# Nanobody interface with a TACK group clan AA aspartic protease

The target is a clan AA aspartic protease from the TACK group of archaea. Its binding site consists mostly of loops, with a few strand residues.

Target sequence: MVVRVPLEIKYLGNSLATSALVNSGYEADEPEIHLPLGFIERLGMKHEEARSEKYRVVGAEVSTRILGYVDVRINLEGRMTGWIKTRAVMVPGEYEVIISDALAEELGIILVKPKKGLWKLYGEELERESVEPQYWIE

Starting nanobody (VHH, 118 residues): QVQLQESGGGLVQAGGSLRLSCAASGTISSIDPMGWYRQAPGKEREFVATIYSNGLIIYADSVKGRFTISRDNAKNTVYLQMNSLKPEDTAVYYCAVRDLAGGLVYYWGQGTQVTVSS

In silico complex, binder last:
Amino acid sequence: MVVRVPLEIKYLGNSLATSALVNSGYEADEPEIHLPLGFIERLGMKHEEARSEKYRVVGAEVSTRILGYVDVRINLEGRMTGWIKTRAVMVPGEYEVIISDALAEELGIILVKPKKGLWKLYGEELERESVEPQYWIE
Amino acid sequence: QVQLQESGGGLVQAGGSLRLSCAASGTISSIDPMGWYRQAPGKEREFVATIYSNGLIIYADSVKGRFTISRDNAKNTVYLQMNSLKPEDTAVYYCAVRDLAGGLVYYWGQGTQVTVSS
Repeated sequence: MVVRVPLEIKYLGNSLATSALVNSGYEADEPEIHLPLGFIERLGMKHEEARSEKYRVVGAEVSTRILGYVDVRINLEGRMTGWIKTRAVMVPGEYEVIISDALAEELGIILVKPKKGLWKLYGEELERESVEPQYWIE
Repeated sequence: QVQLQESGGGLVQAGGSLRLSCAASGTISSIDPMGWYRQAPGKEREFVATIYSNGLIIYADSVKGRFTISRDNAKNTVYLQMNSLKPEDTAVYYCAVRDLAGGLVYYWGQGTQVTVSS
């Protein structure tokens, strides 16, 4: 199941647009987003003094960095949506933005045919195609 | 579920070369990217290199120009050619793949030891 949606992410006075992977089954107790190093640097977030936290994964622990909070909304023309306060983390070796199930739900994202990249917004009939992936290398 | 089998580690003198392999099997239709991480004793596991199915390749700064990652999609195998090895490259090397569809799940191999003597 692979759906990528267009987001706008804001931190303090800065905002950036990006594709984001909706990874169904990415469970967190609150809206959460993985941000690549290249993205957080362009957004102006500090990361060098961020506390480390271990993420349990199959077969090993992966260290994550807790970055704080950002504001997130769907980035579609003609939509005046509110911002969703979202916990931001960074995992070394990740290069695209990834969102939790809780964040996808708050954004109103419904997966229609995820293997075909089809999704829609809650309350709308229009089915939308996955956007192209955006990778944040530098 | 995905199974990963690394091979190719060993003992080598500084300046030498090794080639690591990692074959993936099982339910692999949604795994991307494939990559390598390493862990030296007492240190956190660190990123080495990754390769996406669309051909995008990223290296950690510490290995750029010395290491080359590649993949054979027909064999579901990722390789790491390590040249100009330094004692600082000594670590257990882990193959890792991410499942794009099954939550934020990484599958890891058991690791292969690389030891670079000076």

Numbering is sequential along each chain and follows no antibody scheme. Every structure here is modeled, and every binding verdict is a prediction drawn from the modeled interface, not a measurement. Each candidate is made from the baseline, the best design up to that point.

## CDR3 and the Tyr95 patch

Candidate 1 carries L104V in CDR3, and versus the baseline it is predicted to be about an equally good binder. Leu104 rests against target Tyr26 and His34, whereas the shorter valine finds no lasting partner. Framework Tyr37 gains a hydrogen bond to the backbone of target Pro92, which may offset the loss. The starting design remains the baseline.

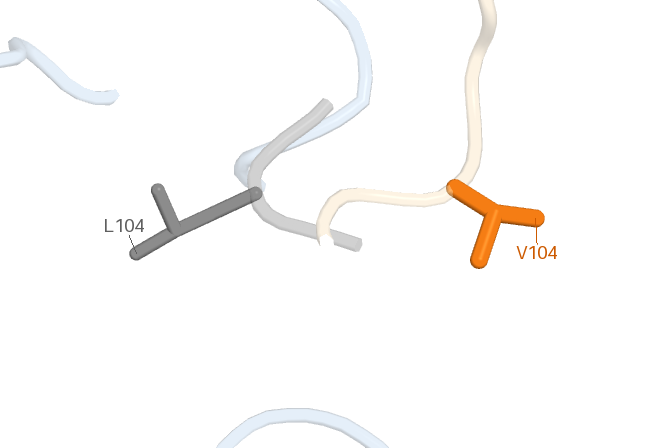
L104V, with the old binder laid onto the new pose, the old side chain gray and the new one orange; target residues, blue in close-ups, are too distant to appear here. Only one of the repeated predictions is pictured each time, with dashes for its possible hydrogen bonds; only those that persist from model to model count as bonds in the text.

Candidate 2 is T50L/Y52F in CDR2, and its expected effect on affinity is detrimental. In the baseline, Thr50 lies against target Tyr95, and Tyr52 against target Tyr135. The variant cannot be placed reliably, so its contacts are unknown. Either the added bulk or the lost hydroxyl groups could be responsible, and neither mutation is kept.

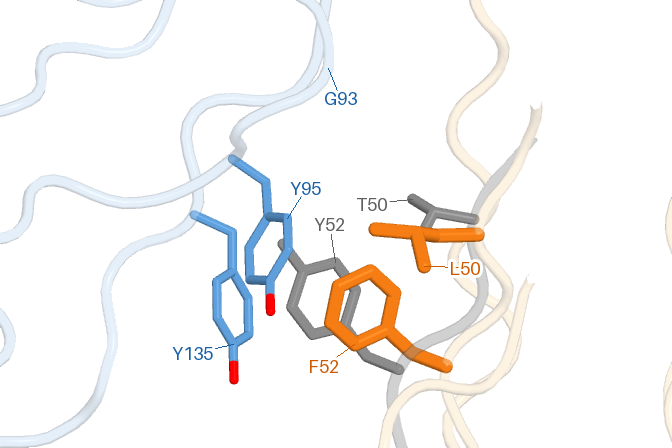
T50L/Y52F beside target Gly93, Tyr95 and Tyr135.

Under candidate 3, A101I in CDR3, predicted binding to the target is improved. Ala101 only grazes target Asn23 and Ser24, while isoleucine reaches the hydrophobic target Val2 and forms a main-chain hydrogen bond with target Gly25. Neighboring Leu100 gains contacts with target Leu21 and Asn23, although framework Phe47 loses touch with target Tyr95. The larger side chain may seat the loop better. A101I enters the baseline.

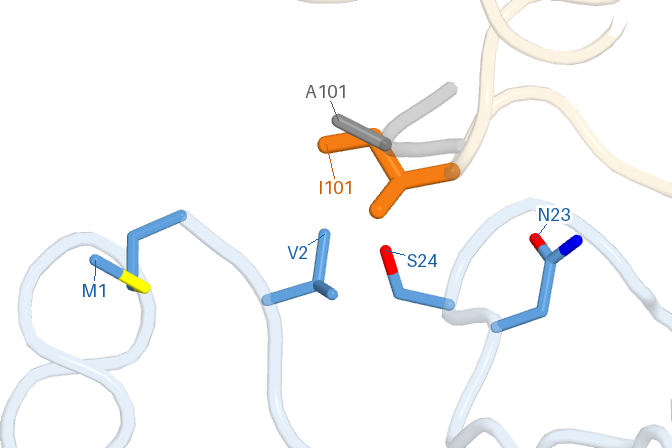
A101I with target Met1, Val2, Asn23 and Ser24.

Candidate 4, T50R, is modeled as a weaker binder than the baseline. A long, charged side chain replaces the compact threonine against target Tyr95, and no dependable pose emerges. Together with candidate 2, this suggests limited room at binder position 50. Threonine stays.

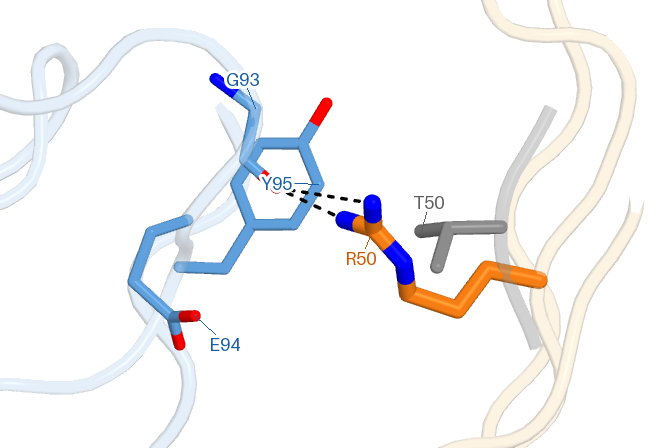
T50R with target Gly93, Glu94 and Tyr95.

## CDR3 between the target's Asn23 and Glu94 loops

Candidate 5 is D99R in CDR3, with a beneficial predicted effect on affinity. Neither residue holds a steady contact with the target, so direct contacts do not explain the result. Elsewhere, binder Tyr37 and Gly102 gain hydrogen bonds to the backbones of target Pro92 and Ser24, respectively, and Phe47 returns to target Tyr95. Binder Leu100 and Ile101 lose their backbone bonds. The charge reversal may act by rearranging the loop, and it is carried forward.

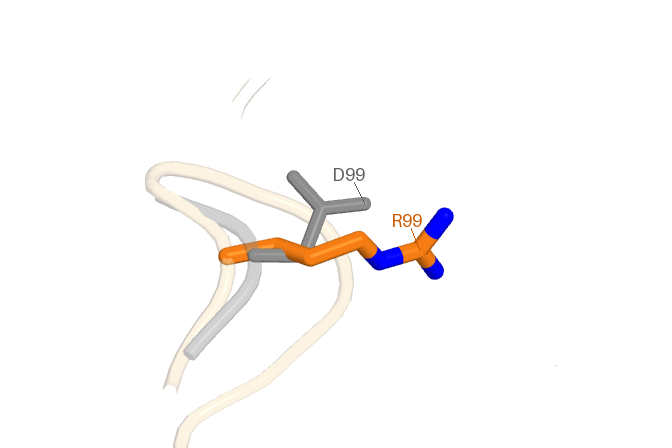
D99R, with no target residue near enough to draw.

With candidate 6, G102V, computed binding is impaired. The Gly102 backbone hydrogen-bonds to target Asn23 and Ser24, whereas valine merely brushes target Asn23 and Gly25. A branched side chain probably hinders the close approach those bonds need. The baseline is unchanged.

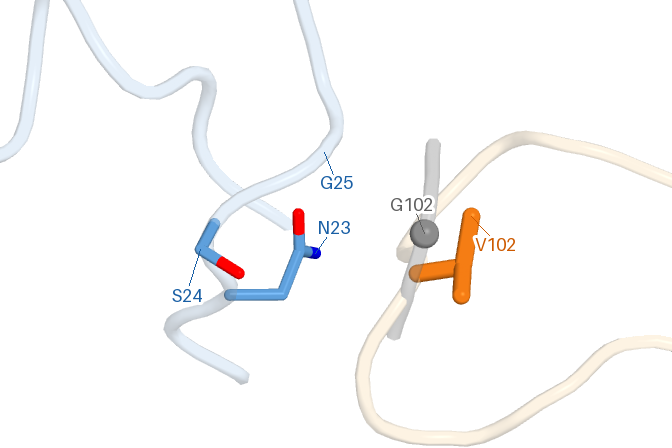
G102V next to target Asn23, Ser24 and Gly25.

Candidate 7, Y106K in CDR3, is predicted to be a far weaker binder than the baseline. Tyr106 leans on target Val91 and hydrogen-bonds to target Glu94. Lysine could in principle pair with that glutamate, but the model finds no trustworthy placement for the variant. A positive charge apparently cannot stand in for the ring and its hydroxyl, and tyrosine stays.

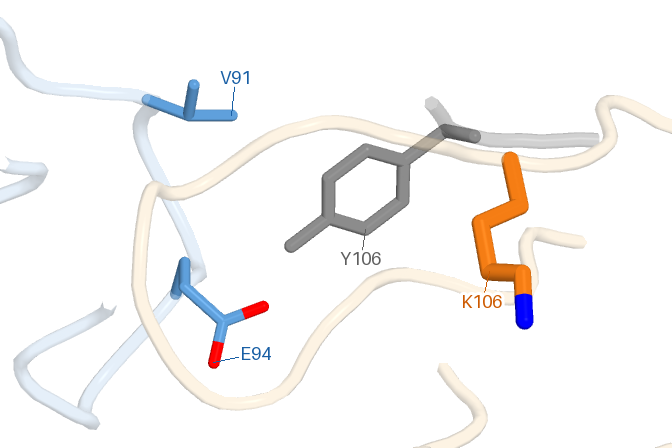
Y106K, with the variant laid onto the earlier design's pose near target Val91 and Glu94.

Candidate 8 is G103L, and its expected effect on affinity is strongly detrimental. Leucine gains contact with target Tyr26 and His34 but gives up the glycine's backbone hydrogen bond to target Asn23. Binder Tyr52 also comes away from target Tyr95, and Tyr106 from target Val91. Making room for leucine seems to disturb the wider interface, and the mutation is dropped.

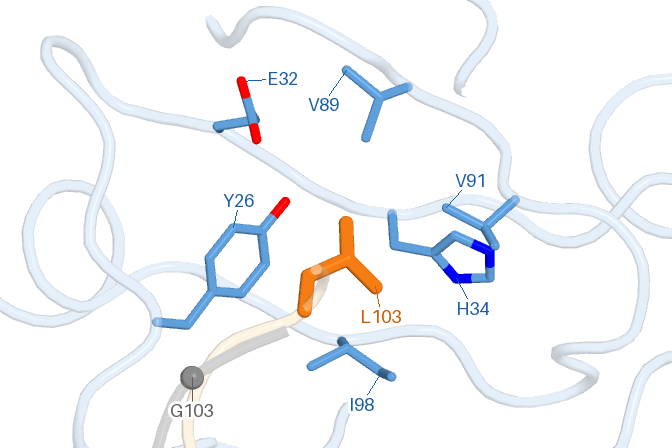
G103L, with the old binder laid onto the new pose, among target residues including Tyr26, His34 and Val91.

Under candidate 9, G102S/Y106L, modeled binding is greatly impaired. Ser102 keeps the backbone bond to target Asn23 but loses the one to target Ser24. Leu106 leaves target Val91 and Glu94 and only skims target Val57. Both losses echo earlier candidates, though their shares cannot be separated. Neither mutation is retained.

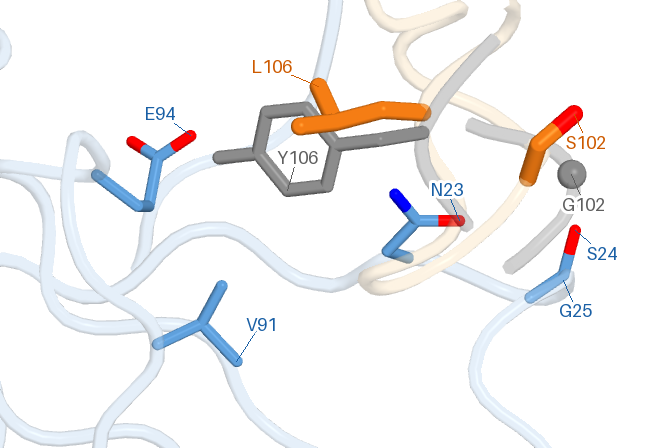
G102S/Y106L with target Asn23, Ser24, Gly25, Val91 and Glu94.

## CDR2 at the target's Tyr135, and the neighboring loops

Candidate 10 combines CDR2 and CDR3 mutations, L56P/I101G, and versus the baseline it is predicted to be the stronger binder. Pro56 keeps the leucine's contact with target Tyr135 but not with target Ile137, and binder Asn54 now touches and hydrogen-bonds to that tyrosine. Binder Thr50 trades contact with target Tyr95 for a bond to the target Gly93 backbone.

Ile101 has only glancing contacts in this baseline, so its side chain may have become dispensable. Gly101 makes a backbone bond to target Asn23, while binder Gly102 loses its own bonds. Both mutations are adopted, with neither credited alone.

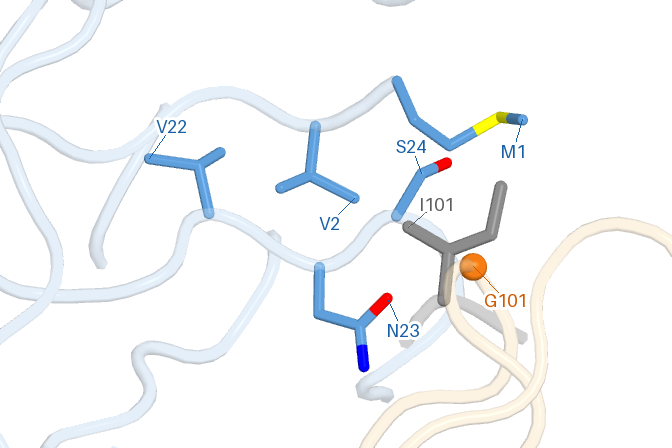
I101G with target Met1, Val2, Val22, Asn23 and Ser24.

Candidate 11 is Y52L, with a strongly detrimental computed effect on affinity. Leucine still sits against target Tyr95 and Tyr135, but it cannot make the tyrosine's hydrogen bonds to target Glu94 and the Tyr95 backbone. The bonds from binder Thr50 and Asn54 also disappear. New nonpolar contacts nearby seem unable to replace this polar network, and Tyr52 stays.

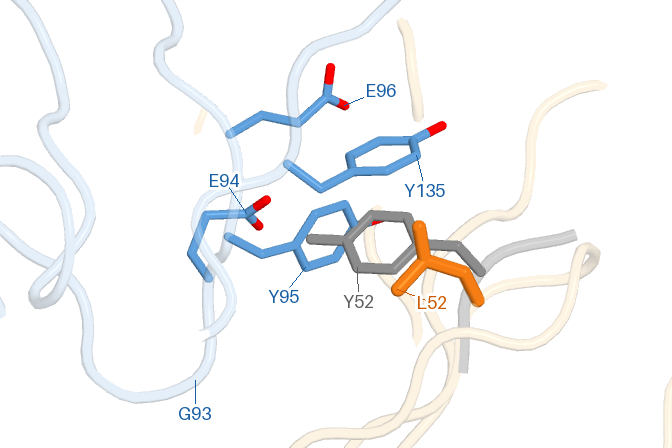
Y52L beside target Gly93, Glu94, Tyr95, Glu96 and Tyr135.

With candidate 12, P33Y/I57T/L100F, binding is predicted to improve. In CDR1, Pro33 hardly reaches target Glu94, whereas tyrosine covers target Gly93 and Glu94 and hydrogen-bonds to the Gly93 backbone, a partner that binder Thr50 gives up. In CDR3, Phe100 settles against target Val2 and Leu21, which leucine only grazes. Position 57 in CDR2 has no stable contact before or after.

The aromatic rings plausibly fill spare space, although no single mutation is isolated. All three join the baseline, in which binder Asp32 now sits near the like-charged target Glu96.

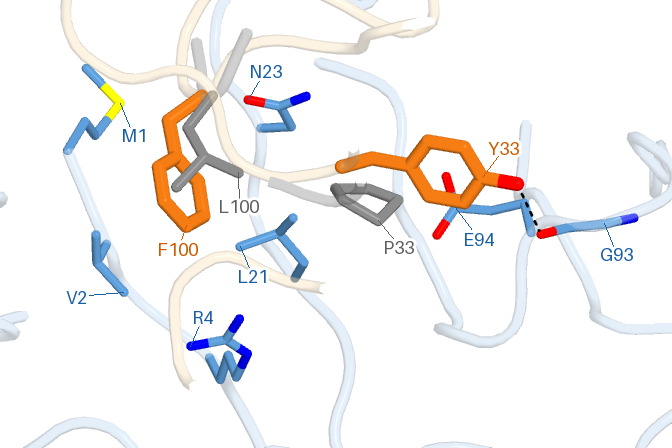
P33Y/L100F with target residues including Val2, Leu21, Gly93 and Glu94.

## CDR1 and the second half of CDR3

Candidate 13, D32S/G103A, is expected to be a much weaker binder than the baseline. Ser32 removes the like-charge pairing with target Glu96 and makes no lasting contact. Ala103 loses the glycine's backbone bonds to target Asn23 and Ser24, and binder Gly101 also releases Asn23. Given G103L, the lost glycine is the likelier cause, but D32S is not tested alone. The pair is discarded.

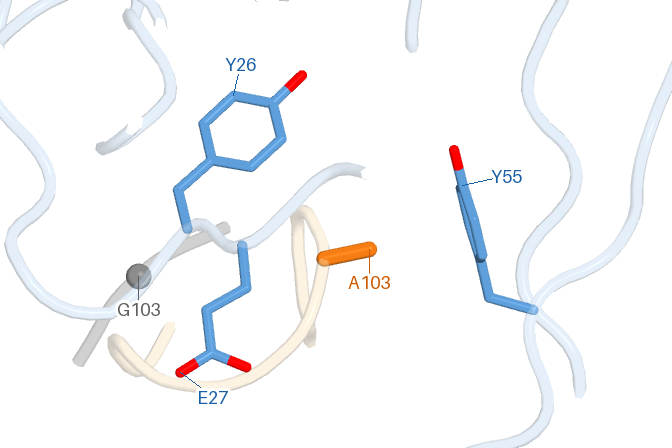
G103A, with the old binder laid onto the new pose, near target Tyr26, Glu27 and Tyr55.

Candidate 14 is Y106H, and its predicted effect on affinity is severely detrimental. Histidine makes only slight contact with target Val91 and Glu94 and lacks the tyrosine's hydrogen bond. Binder Tyr33 loses its packing, and Gly103 its bond to target Ser24. A ring alone appears insufficient without the reach and hydroxyl of tyrosine, which is kept.

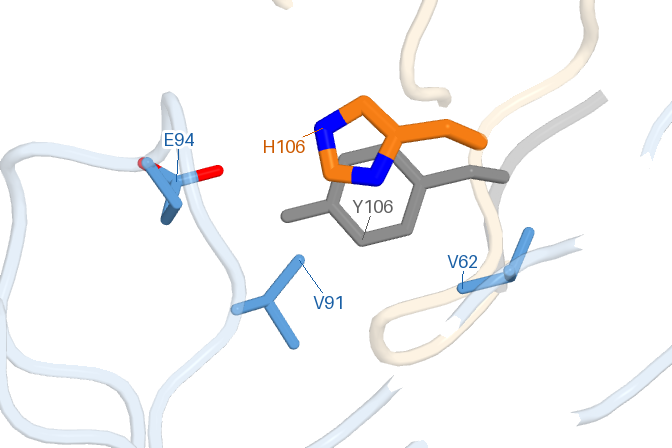
Y106H with target Val62, Val91 and Glu94.

Under candidate 15, I28T/V105K, modeled binding is improved. Both mutations, in CDR1 and CDR3 respectively, replace a hydrophobic side chain with a polar or charged one. Neither position engages the target steadily before or after, so the contacts leave this gain unexplained. Both are kept.

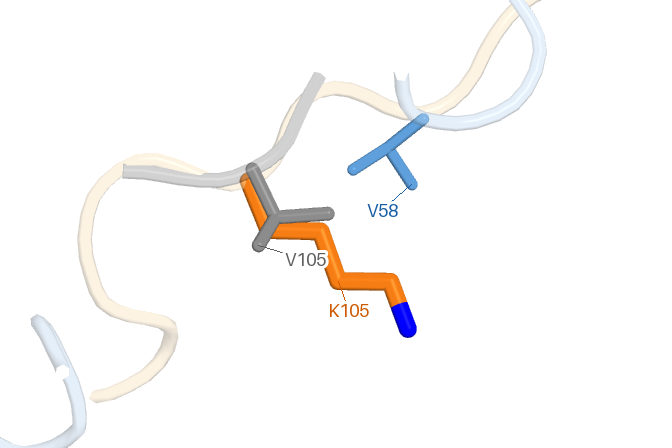
V105K near target Val58.

## The whole interface

Candidate 15 is the best design overall. It differs from the start by I28T/P33Y/L56P/I57T/D99R/L100F/A101G/V105K and is predicted to bind far better, with a confidently modeled interface.

Final sequence: QVQLQESGGGLVQAGGSLRLSCAASGTTSSIDYMGWYRQAPGKEREFVATIYSNGPTIYADSVKGRFTISRDNAKNTVYLQMNSLKPEDTAVYYCAVRRFGGGLKYYWGQGTQVTVSS

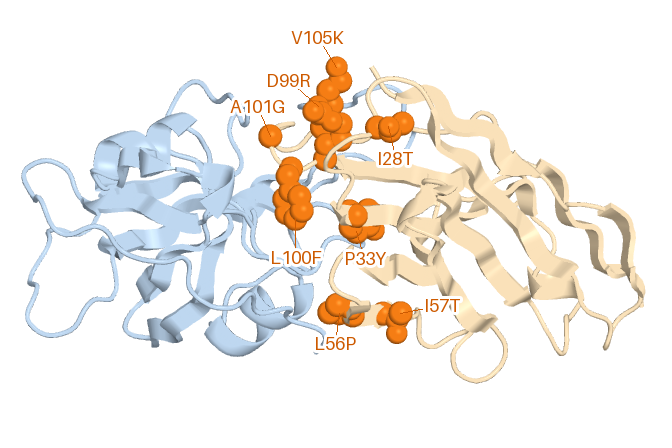
The final complex, with the target pale blue, the binder pale orange and side chains that differ from the start as orange spheres.

The predictions favor a binder that surrounds the target's Val91 to Tyr95 loop with side chains able both to pack and to hydrogen-bond. Binder Tyr52 and Tyr106 have the clearest support. They are joined by Tyr33, Tyr37 and Phe47, and by a salt bridge from Arg98 to target Glu94. Hydrophobic residues suit the flanks: Phe100 at target Val2 and Leu21, Pro56 at target Tyr135, and Ile58 at target Tyr95 and Ile137. Binder position 104 tolerates valine in the starting design.

At target Asn23 and Ser24, the models favor backbone hydrogen bonds from a glycine-rich CDR3. They disfavor side chains added at binder positions 102 and 103, larger residues in place of Thr50, and every tested replacement of Tyr52 or Tyr106.